# Reading a Nanobody Interface on a Helical WXG100 Protein

## The helical surface under the binder

The binder covers a surface made entirely of helices. Greasy and aromatic side chains form its middle, threonines and asparagines lie along one side, and lysines, an arginine and several acids are scattered among them. This surface belongs to a WXG100 protein from Eubacteriales, one of a family of small helical proteins about 100 residues long. The binder is a nanobody, a single antibody domain that reaches its target mainly through three loops, CDR1, CDR2 and CDR3.

Structures and binding outcomes in this document alike come from a structure prediction model, not from experiments.

Target sequence: MSESVIRKLDTSKMDAAIKAFSEGVKEYNNIRTTVKLATTNLFLDWSGKGRNAFEKDYEAIYIQLKDIEDILYELYNALVDGLSAYISSDEALNKKMTR

Starting nanobody sequence: QVQLQESGGGLVQPGGSLRLSCAASGSTISSYYMGWYRQVPGKERELVATINDRGFTYFADSARGRFTISRGNAKNTVYLQMNNLKPEDTAVYYCWSFPSDRPLRDTWGQGTQVTVSS

Here is the predicted structure of the unmutated complex.
Amino acid sequence: MSESVIRKLDTSKMDAAIKAFSEGVKEYNNIRTTVKLATTNLFLDWSGKGRNAFEKDYEAIYIQLKDIEDILYELYNALVDGLSAYISSDEALNKKMTR
Amino acid sequence: QVQLQESGGGLVQPGGSLRLSCAASGSTISSYYMGWYRQVPGKERELVATINDRGFTYFADSARGRFTISRGNAKNTVYLQMNNLKPEDTAVYYCWSFPSDRPLRDTWGQGTQVTVSS
């Protein structure tokens, strides 16, 4: 079972999947960056009490969006690390050794 | 309290290249979004490029394909490489940054003039 799983893994398909996930994280960052850039121009010339209330709500939302980006990046890293660990574990069991 | 210092502006011929540098001090830039805006007199400031704390880049349409942005965290500096420059790229270029977790704490440099003229 473990050997058939390893033999089904194609390094080119692994590389393509990792690249696609990385590009998805980049696209999420582009959206978040666009939201920030839109408000940078607005806040450049805006003053007043209405701005302060808007700032608090905006900052809270933007931080939540950053948290999602960080989670997506952590999932990407876990994909890379998990596949490597899974393959290494199968090789160790196949050779009756752990390392 | 990051402080930003631009350099590398100047006069260049159309089709030429310039490399702008933005040296940061007061904080390391590893957790900052960094970028460049430009402004032509009488017009509003416009985005050129950004690079986030993870190295992902974003470019305005006018810059895509001609400009690249990179960071040298060891030198605490961000670079804008501008290639195939056109007279329309003439502007004051401002380095700009904010902490990734405090997006309303923007910091701006003093600006550096780029002039593209034959």

Residues are numbered sequentially along each chain as shown, not by an antibody scheme.

In the starting model, the binder's CDR3 spans much of the site. Its W96 packs against target K36 and L37, its L104 against target F43, E55 and Y58, and its D106 forms a salt bridge with target K36. The backbone of binder P103 also hydrogen-bonds to K36. From CDR2, binder D53 pairs with target K66, R54 with target D70, and F56 and Y58 lie over target V25, N29, N30 and T33. From CDR1, binder Y33 hydrogen-bonds to target R32 and E69. Framework residues Y37 and L47 add contacts to target L37.

Each design below changes one or two binder residues and is compared with the working design, the best one so far.

## The rim of CDR3 and the middle of CDR2

The first design carries S to A at position 100, in CDR3. Predicted affinity stays about the same. In the working design, S100 only grazes target Y62 and K66; A100 rests against K66. Both side chains are small and uncharged, which probably explains why so little changes. The starting sequence remains the working design.

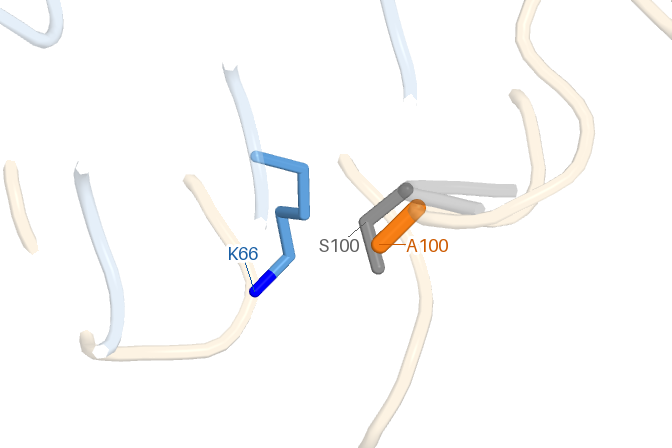
S to A at position 100 near target K66, with the old side chain in gray, the new one in orange and the target in blue. Here and below, any dashes link polar atoms that lie close in one sampled model; the text goes by what most predictions agree on, which may be fewer bonds.

The next design has Y to W at position 58, in CDR2. The predicted effect is again close to neutral. Y58 packs against target N30 and T33, and W58 keeps both contacts, while binder L104 gains one with target E59. One large aromatic ring seems able to stand in for the other here. The working design keeps Y58.

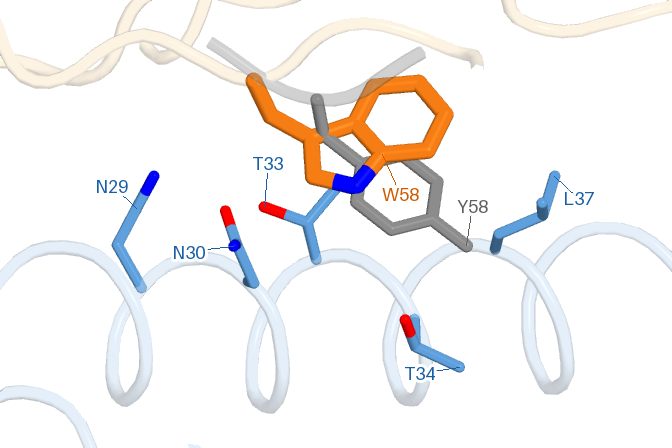
Y to W at position 58, with target residues N29, N30, T33, T34 and L37.

Two mutations come together in the following design: R to Y at position 54, in CDR2, and D to N at position 101, in CDR3. It is expected to be a clearly stronger binder. R54 has a salt bridge with target D70 but also sits near K66, which carries the same positive charge. Y54 gives up the salt bridge, hydrogen-bonds to D70 and packs against E69, D70 and Y73. Removing the repulsion from K66 may help. At position 101 the contacts are slight before and after, and the two contributions cannot be separated. Both mutations enter the working design.

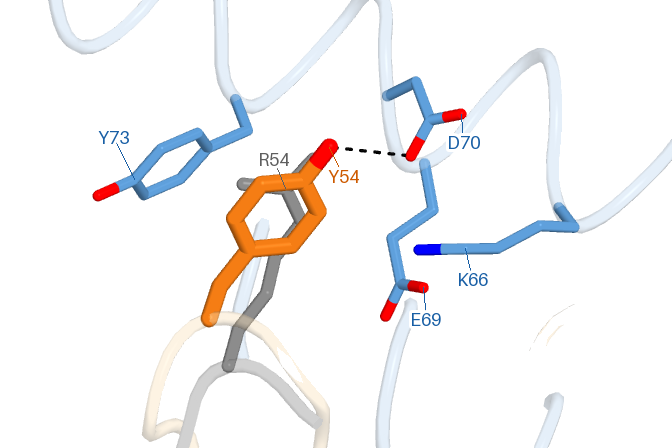
R to Y at position 54, with target residues K66, E69, D70 and Y73.

## The acids and aromatics of CDR2

Another pair follows: D to N at position 53, in CDR2, and N to L at position 101, in CDR3. Predicted affinity drops sharply, and the model no longer settles on a reliable placement for the binder. Before the change, D53 forms a salt bridge with target K66, although it also lies near the like-charged E69; N101 merely brushes target I63. Asparagine has no charge to offer K66, which may contribute to the loss, but the pair leaves each mutation's share unknown. The working design keeps D53 and N101.

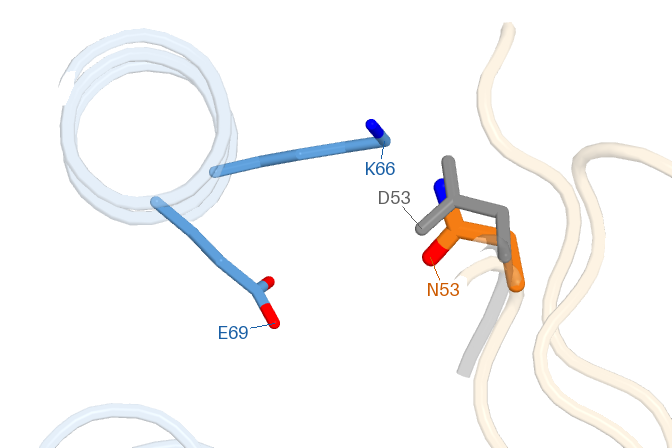
D to N at position 53, with target residues K66 and E69.

Next comes F to L at position 56, in CDR2. Predicted affinity is about level with that of the working design. F56 packs against target V25, K26, N29 and Y73, whereas L56 retains only V25 and N29. Leucine is still hydrophobic, and that may be enough at this spot. F56 stays.

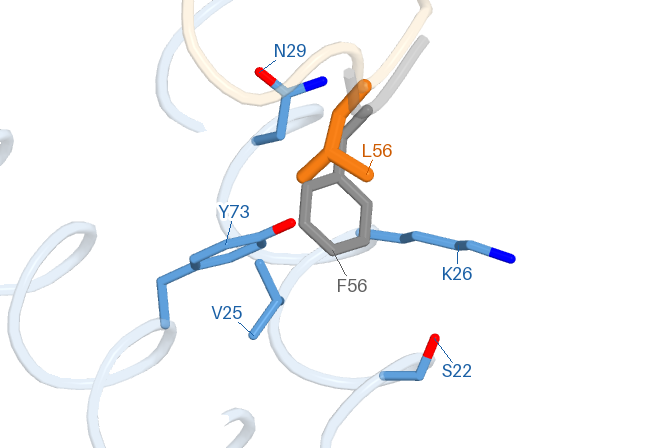
F to L at position 56, with target residues S22, V25, K26, N29 and Y73.

Position 58 is then changed from Y to D. This design is expected to be a weaker binder, and its modelled placement is no longer reliable. The tyrosine had packed against target N30 and T33. Aspartate is smaller and charged, so it probably cannot replace that broad contact. The working design retains Y58.

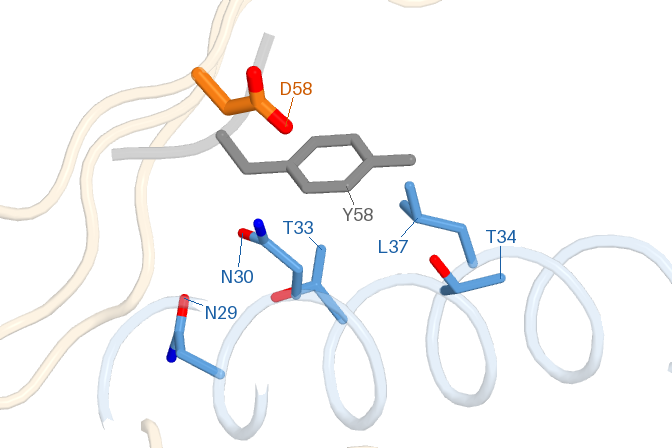
Y to D at position 58, with target residues N29, N30, T33, T34 and L37.

## Around K36 and R32

In the next design, D becomes F at position 106, in CDR3. The mutation is expected to hurt badly, and the model loses confidence in where the binder sits. D106 forms a salt bridge with target K36. Phenylalanine has no charge with which to answer that lysine, a likely reason for the drop. D106 remains.

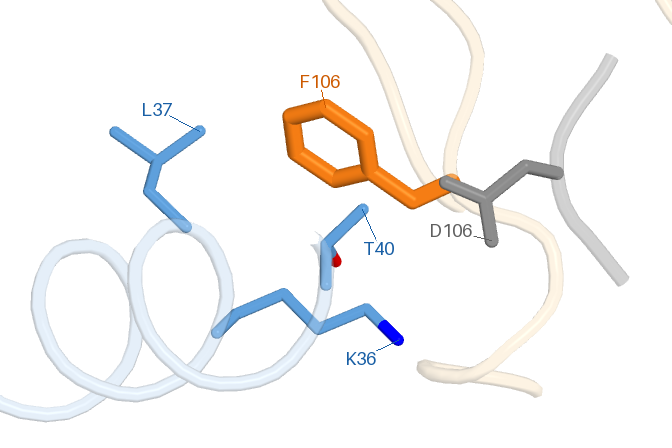
D to F at position 106, with target residues K36, L37 and T40.

Attention moves to CDR1 with Y to D at position 33. Predicted affinity increases clearly. Y33 hydrogen-bonds to target R32 and E69; D33 exchanges both bonds for a salt bridge with R32. Opposite charges offer a plausible reason for the gain. Elsewhere, the backbone of binder T57 now hydrogen-bonds to target K26, and binder L104 also touches E59. D33 joins Y54 and N101 in the working design.

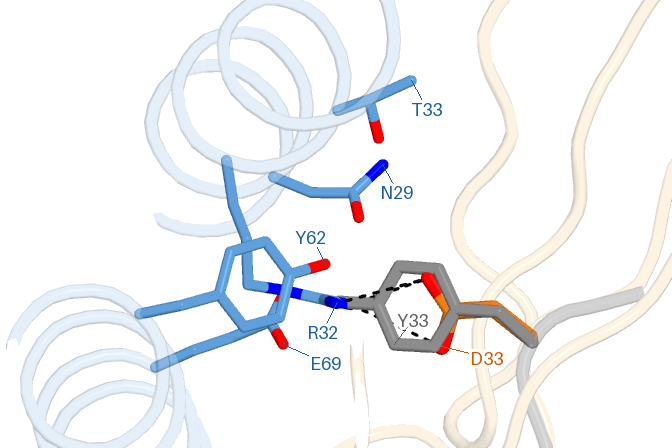
Y to D at position 33, with target residues N29, R32, T33, Y62 and E69.

## Position 100 and the CDR2 face

Position 100 returns, this time with S to H. The design is expected to be a much stronger binder. Yet the local contact barely differs: both S100 and H100 pack against target K66. Further away, binder Y58 and W96 gain contacts with target L37, while N52 loses N29, F98 loses Y62 and P103 loses Y58. With contacts both gained and lost, the model does not show why the improvement is so large. H100 is carried forward.

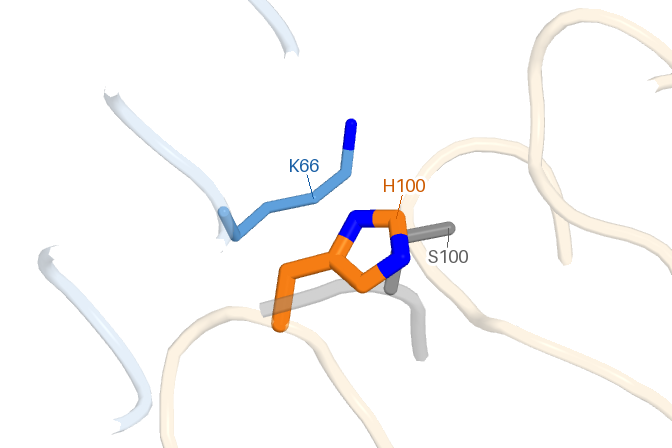
S to H at position 100, with target residue K66.

F to L at position 56 is now repeated in this new setting. Once more, predicted affinity hardly moves. F56 touches target V25, K26, N29 and Y73, and L56 keeps only N29. The computed outcome thus tolerates a smaller hydrophobic side chain even when it makes fewer contacts. The working design still has F56.

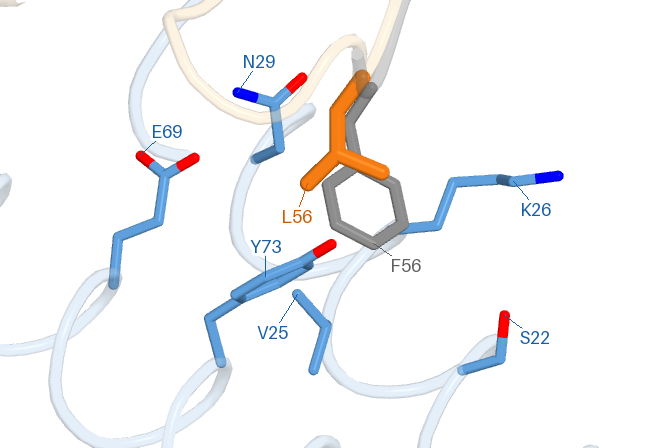
F to L at position 56, with target residues S22, V25, K26, N29, E69 and Y73.

The mutation T to I at position 50, also in CDR2, comes next. Predicted affinity is far lower. T50 packs against target T33, but I50 hardly reaches it. Contacts from binder Y58 and W96 to target L37 disappear too, although H100 gains a hydrogen bond to target Y62, and F98 and L104 pick up contacts with Y62 and F43. Isoleucine is bulkier than threonine, so crowding may disturb the neighboring residues. T50 is kept.

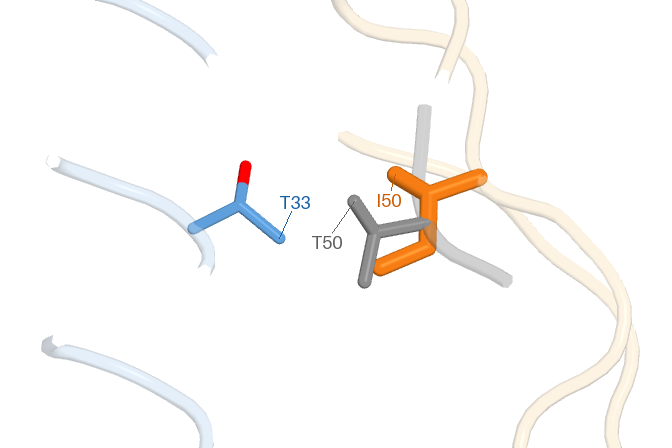
T to I at position 50, with target residue T33.

## P103 and Y58 against the helices

In CDR3, P is replaced by Q at position 103. This is expected to be a much weaker binder. P103 packs against target E59, Y62 and I63, and its backbone hydrogen-bonds to K36; Q103 holds no lasting contact with the target. Binder F56, Y58 and W96 lose contacts as well, while F98 and R102 gain some. Glutamine is more polar than proline, which may suit the hydrophobic parts of Y62 and I63 less well. The working design keeps P103.

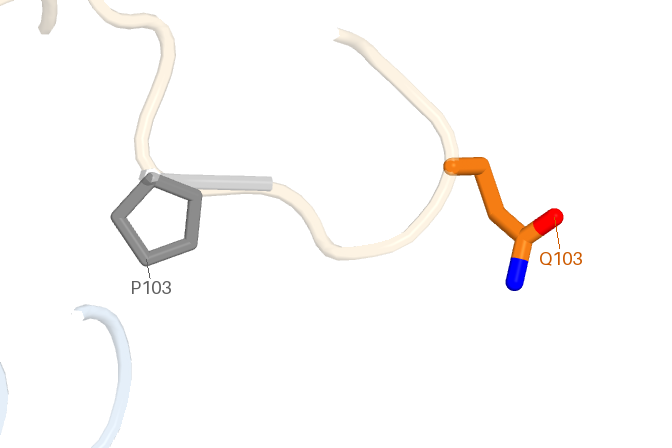
P to Q at position 103, with the old binder laid onto the new pose and no target residue close enough to be drawn.

Y to I at position 58 follows. Predicted affinity falls steeply. Y58 packs against target N30, T33 and L37, and I58 loses only L37. Other binder residues lose contacts too: T50 with T33, W96 with L37, and R102 its salt bridge with E55. Isoleucine lacks the aromatic ring, but the modest local change does not account for so large a drop. Y58 stays in place.

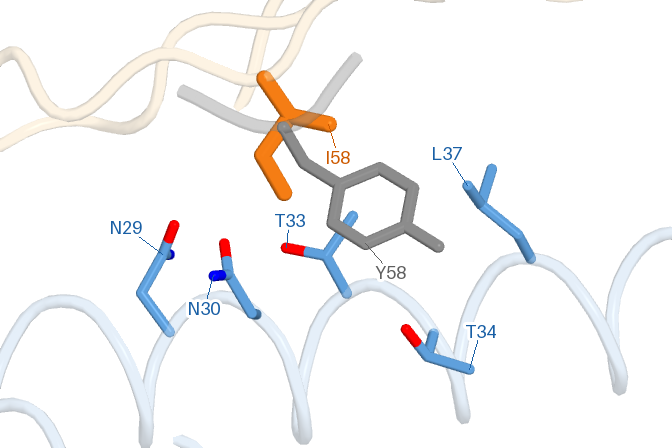
Y to I at position 58, with target residues N29, N30, T33, T34 and L37.

## CDR1, CDR2 and the K36 contact

The next design reverses an earlier step, with D to Y at position 33, now alongside H100. The predicted effect is strongly negative. D33's salt bridge with target R32 gives way to simple packing against the same residue. Losing a negative charge beside a positive one fits the outcome. Binder F98 and L104 gain contacts, but T50 loses T33 and R102 loses its salt bridge with E55. D33 remains in the working design.

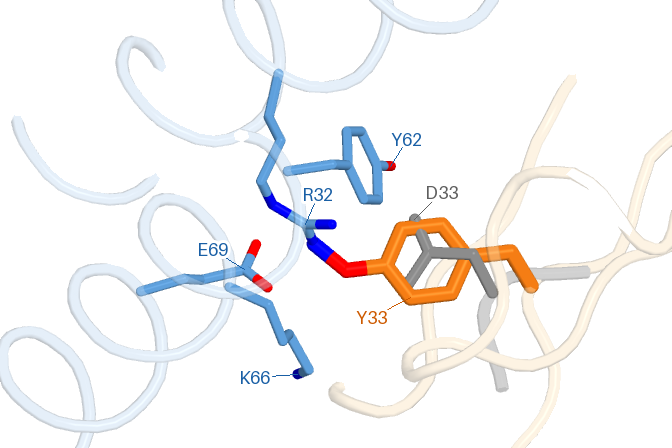
D to Y at position 33, with target residues R32, Y62, K66 and E69.

Leucine is then placed at position 58, a change of Y to L. Predicted affinity remains much the same. Like isoleucine, L58 keeps target N30 and T33 and loses L37, but here binder T50 gains a contact with L37. Leucine's hydrophobic bulk may be sufficient, though the local contacts do not explain why isoleucine fares so differently. The working design is unchanged.

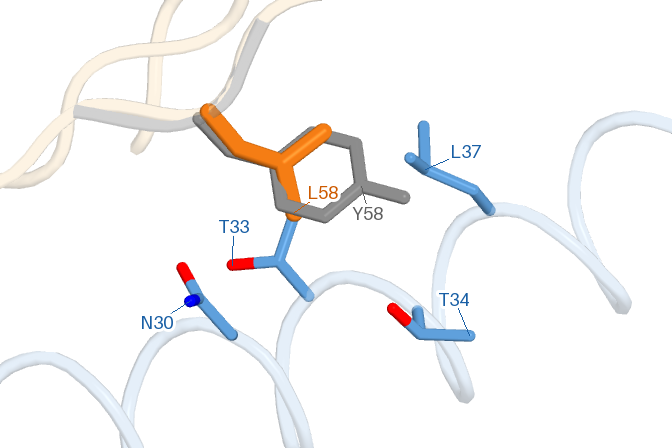
Y to L at position 58, with target residues N30, T33, T34 and L37.

Position 106 is changed again, from D to Q. The design is expected to be a far weaker binder. D106 has both a salt bridge with target K36 and a hydrogen bond to T40. Q106 keeps the bond to T40 and packs against it, but is neutral and loses the salt bridge. That missing charge is the likeliest local reason, even though binder D33 now pairs with K36. D106 is retained.

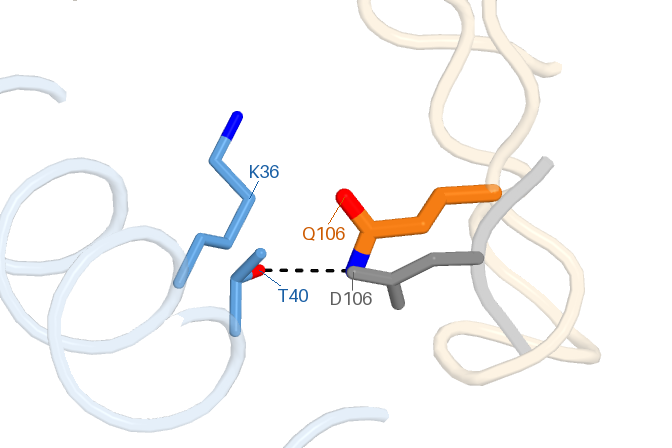
D to Q at position 106, with target residues K36 and T40.

Two CDR2 mutations are combined next, F to L at position 56 and Y to F at position 58. Together they leave predicted affinity about where it was. L56 keeps only target N29 from the phenylalanine's contacts, while F58 preserves all three of the tyrosine's, with N30, T33 and L37. The shared aromatic ring probably matters more here than the tyrosine's hydroxyl. Neither mutation is carried forward.

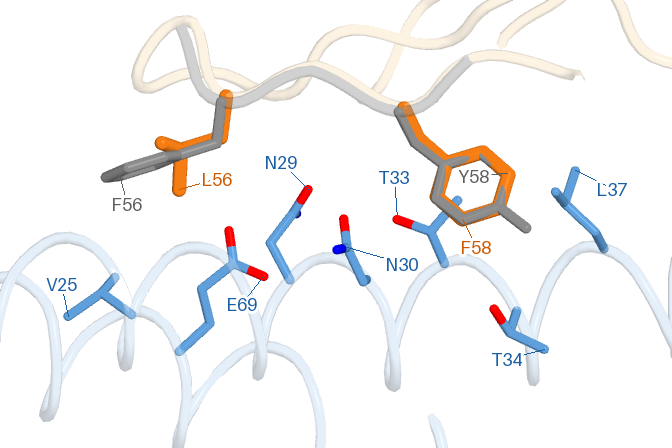
F to L at position 56 and Y to F at position 58, with target residues V25, N29, N30, T33, T34, L37 and E69.

## CDR3 beside E55 and E59

At position 101, N becomes S. Predicted affinity decreases clearly. N101 makes only slight contact with target E59 and I63, and S101 makes none that lasts. Binder W96 also loses L37, and R105 loses its packing against E55. Serine is smaller and reaches less far, but such faint contacts do not fully explain the result. N101 stays.

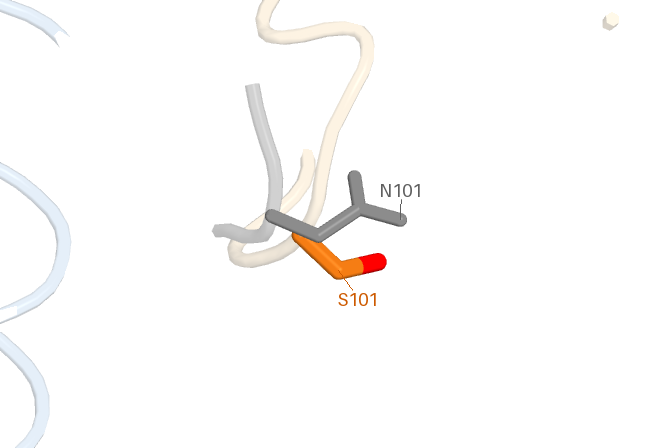
N to S at position 101, with no target residue close enough to be drawn.

The next design joins D to Y at position 33 with R to K at position 102, in CDR3. It is expected to be a much weaker binder. Y33 hydrogen-bonds to target T33 but loses the salt bridge with R32. R102 had salt bridges with target E55 and E59; K102 makes no lasting contact, despite keeping the positive charge. Since D to Y at position 33 alone already hurts greatly, the share due to position 102 remains open. The working design stands.

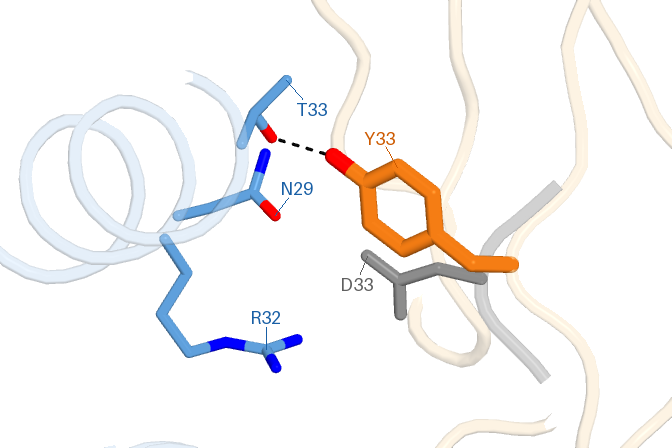
D to Y at position 33, with target residues N29, R32 and T33.

## The final design

The best design overall is the one carrying D33, Y54, H100 and N101. It is predicted to bind much more strongly than the starting nanobody, and its modelled interface is confident.

Final nanobody sequence: QVQLQESGGGLVQPGGSLRLSCAASGSTISSYDMGWYRQVPGKERELVATINDYGFTYFADSARGRFTISRGNAKNTVYLQMNNLKPEDTAVYYCWSFPHNRPLRDTWGQGTQVTVSS

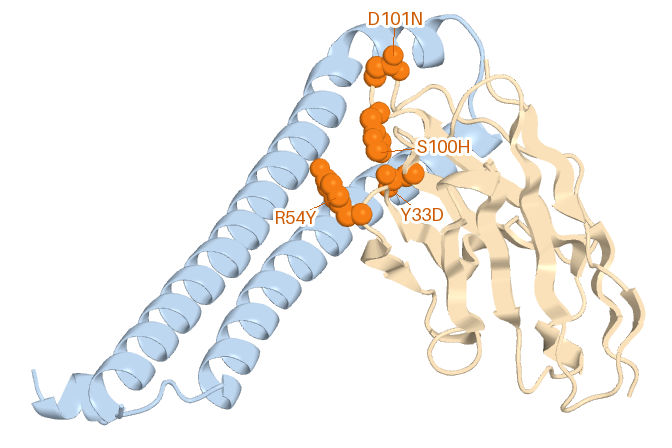
The whole final complex, with the target in pale blue, the binder in pale orange and the side chains that differ from the start as orange spheres.

## What this target wants from a binder

The predictions favor negative charge opposite the target's basic residues. D106 facing K36 is the firmest case, since both F and Q hurt there. D33 facing R32 is also well supported: gaining it helps, and reverting it hurts. D53 facing K66 fits the same pattern, but it was changed only together with position 101. Near D70, Y54 looks preferable to R54, again with the doubt that a second mutation came along.

Over N30, T33 and L37, position 58 favors a broad aromatic or leucine side chain; aspartate and isoleucine are best avoided. Position 56 accepts either phenylalanine or leucine. Position 50 favors threonine over the bulkier isoleucine, and position 103 favors proline over glutamine.

Position 100 favors histidine over serine beside K66, for reasons the contacts leave unclear. Position 101 favors asparagine over serine, while its aspartate and leucine versions were never isolated. R102, with its salt bridges to E55 and E59, looks worth keeping but was not tested alone. W96, L104, Y37 and L47 cover the hydrophobic middle of the site; their importance is inferred from contacts only, as none was mutated.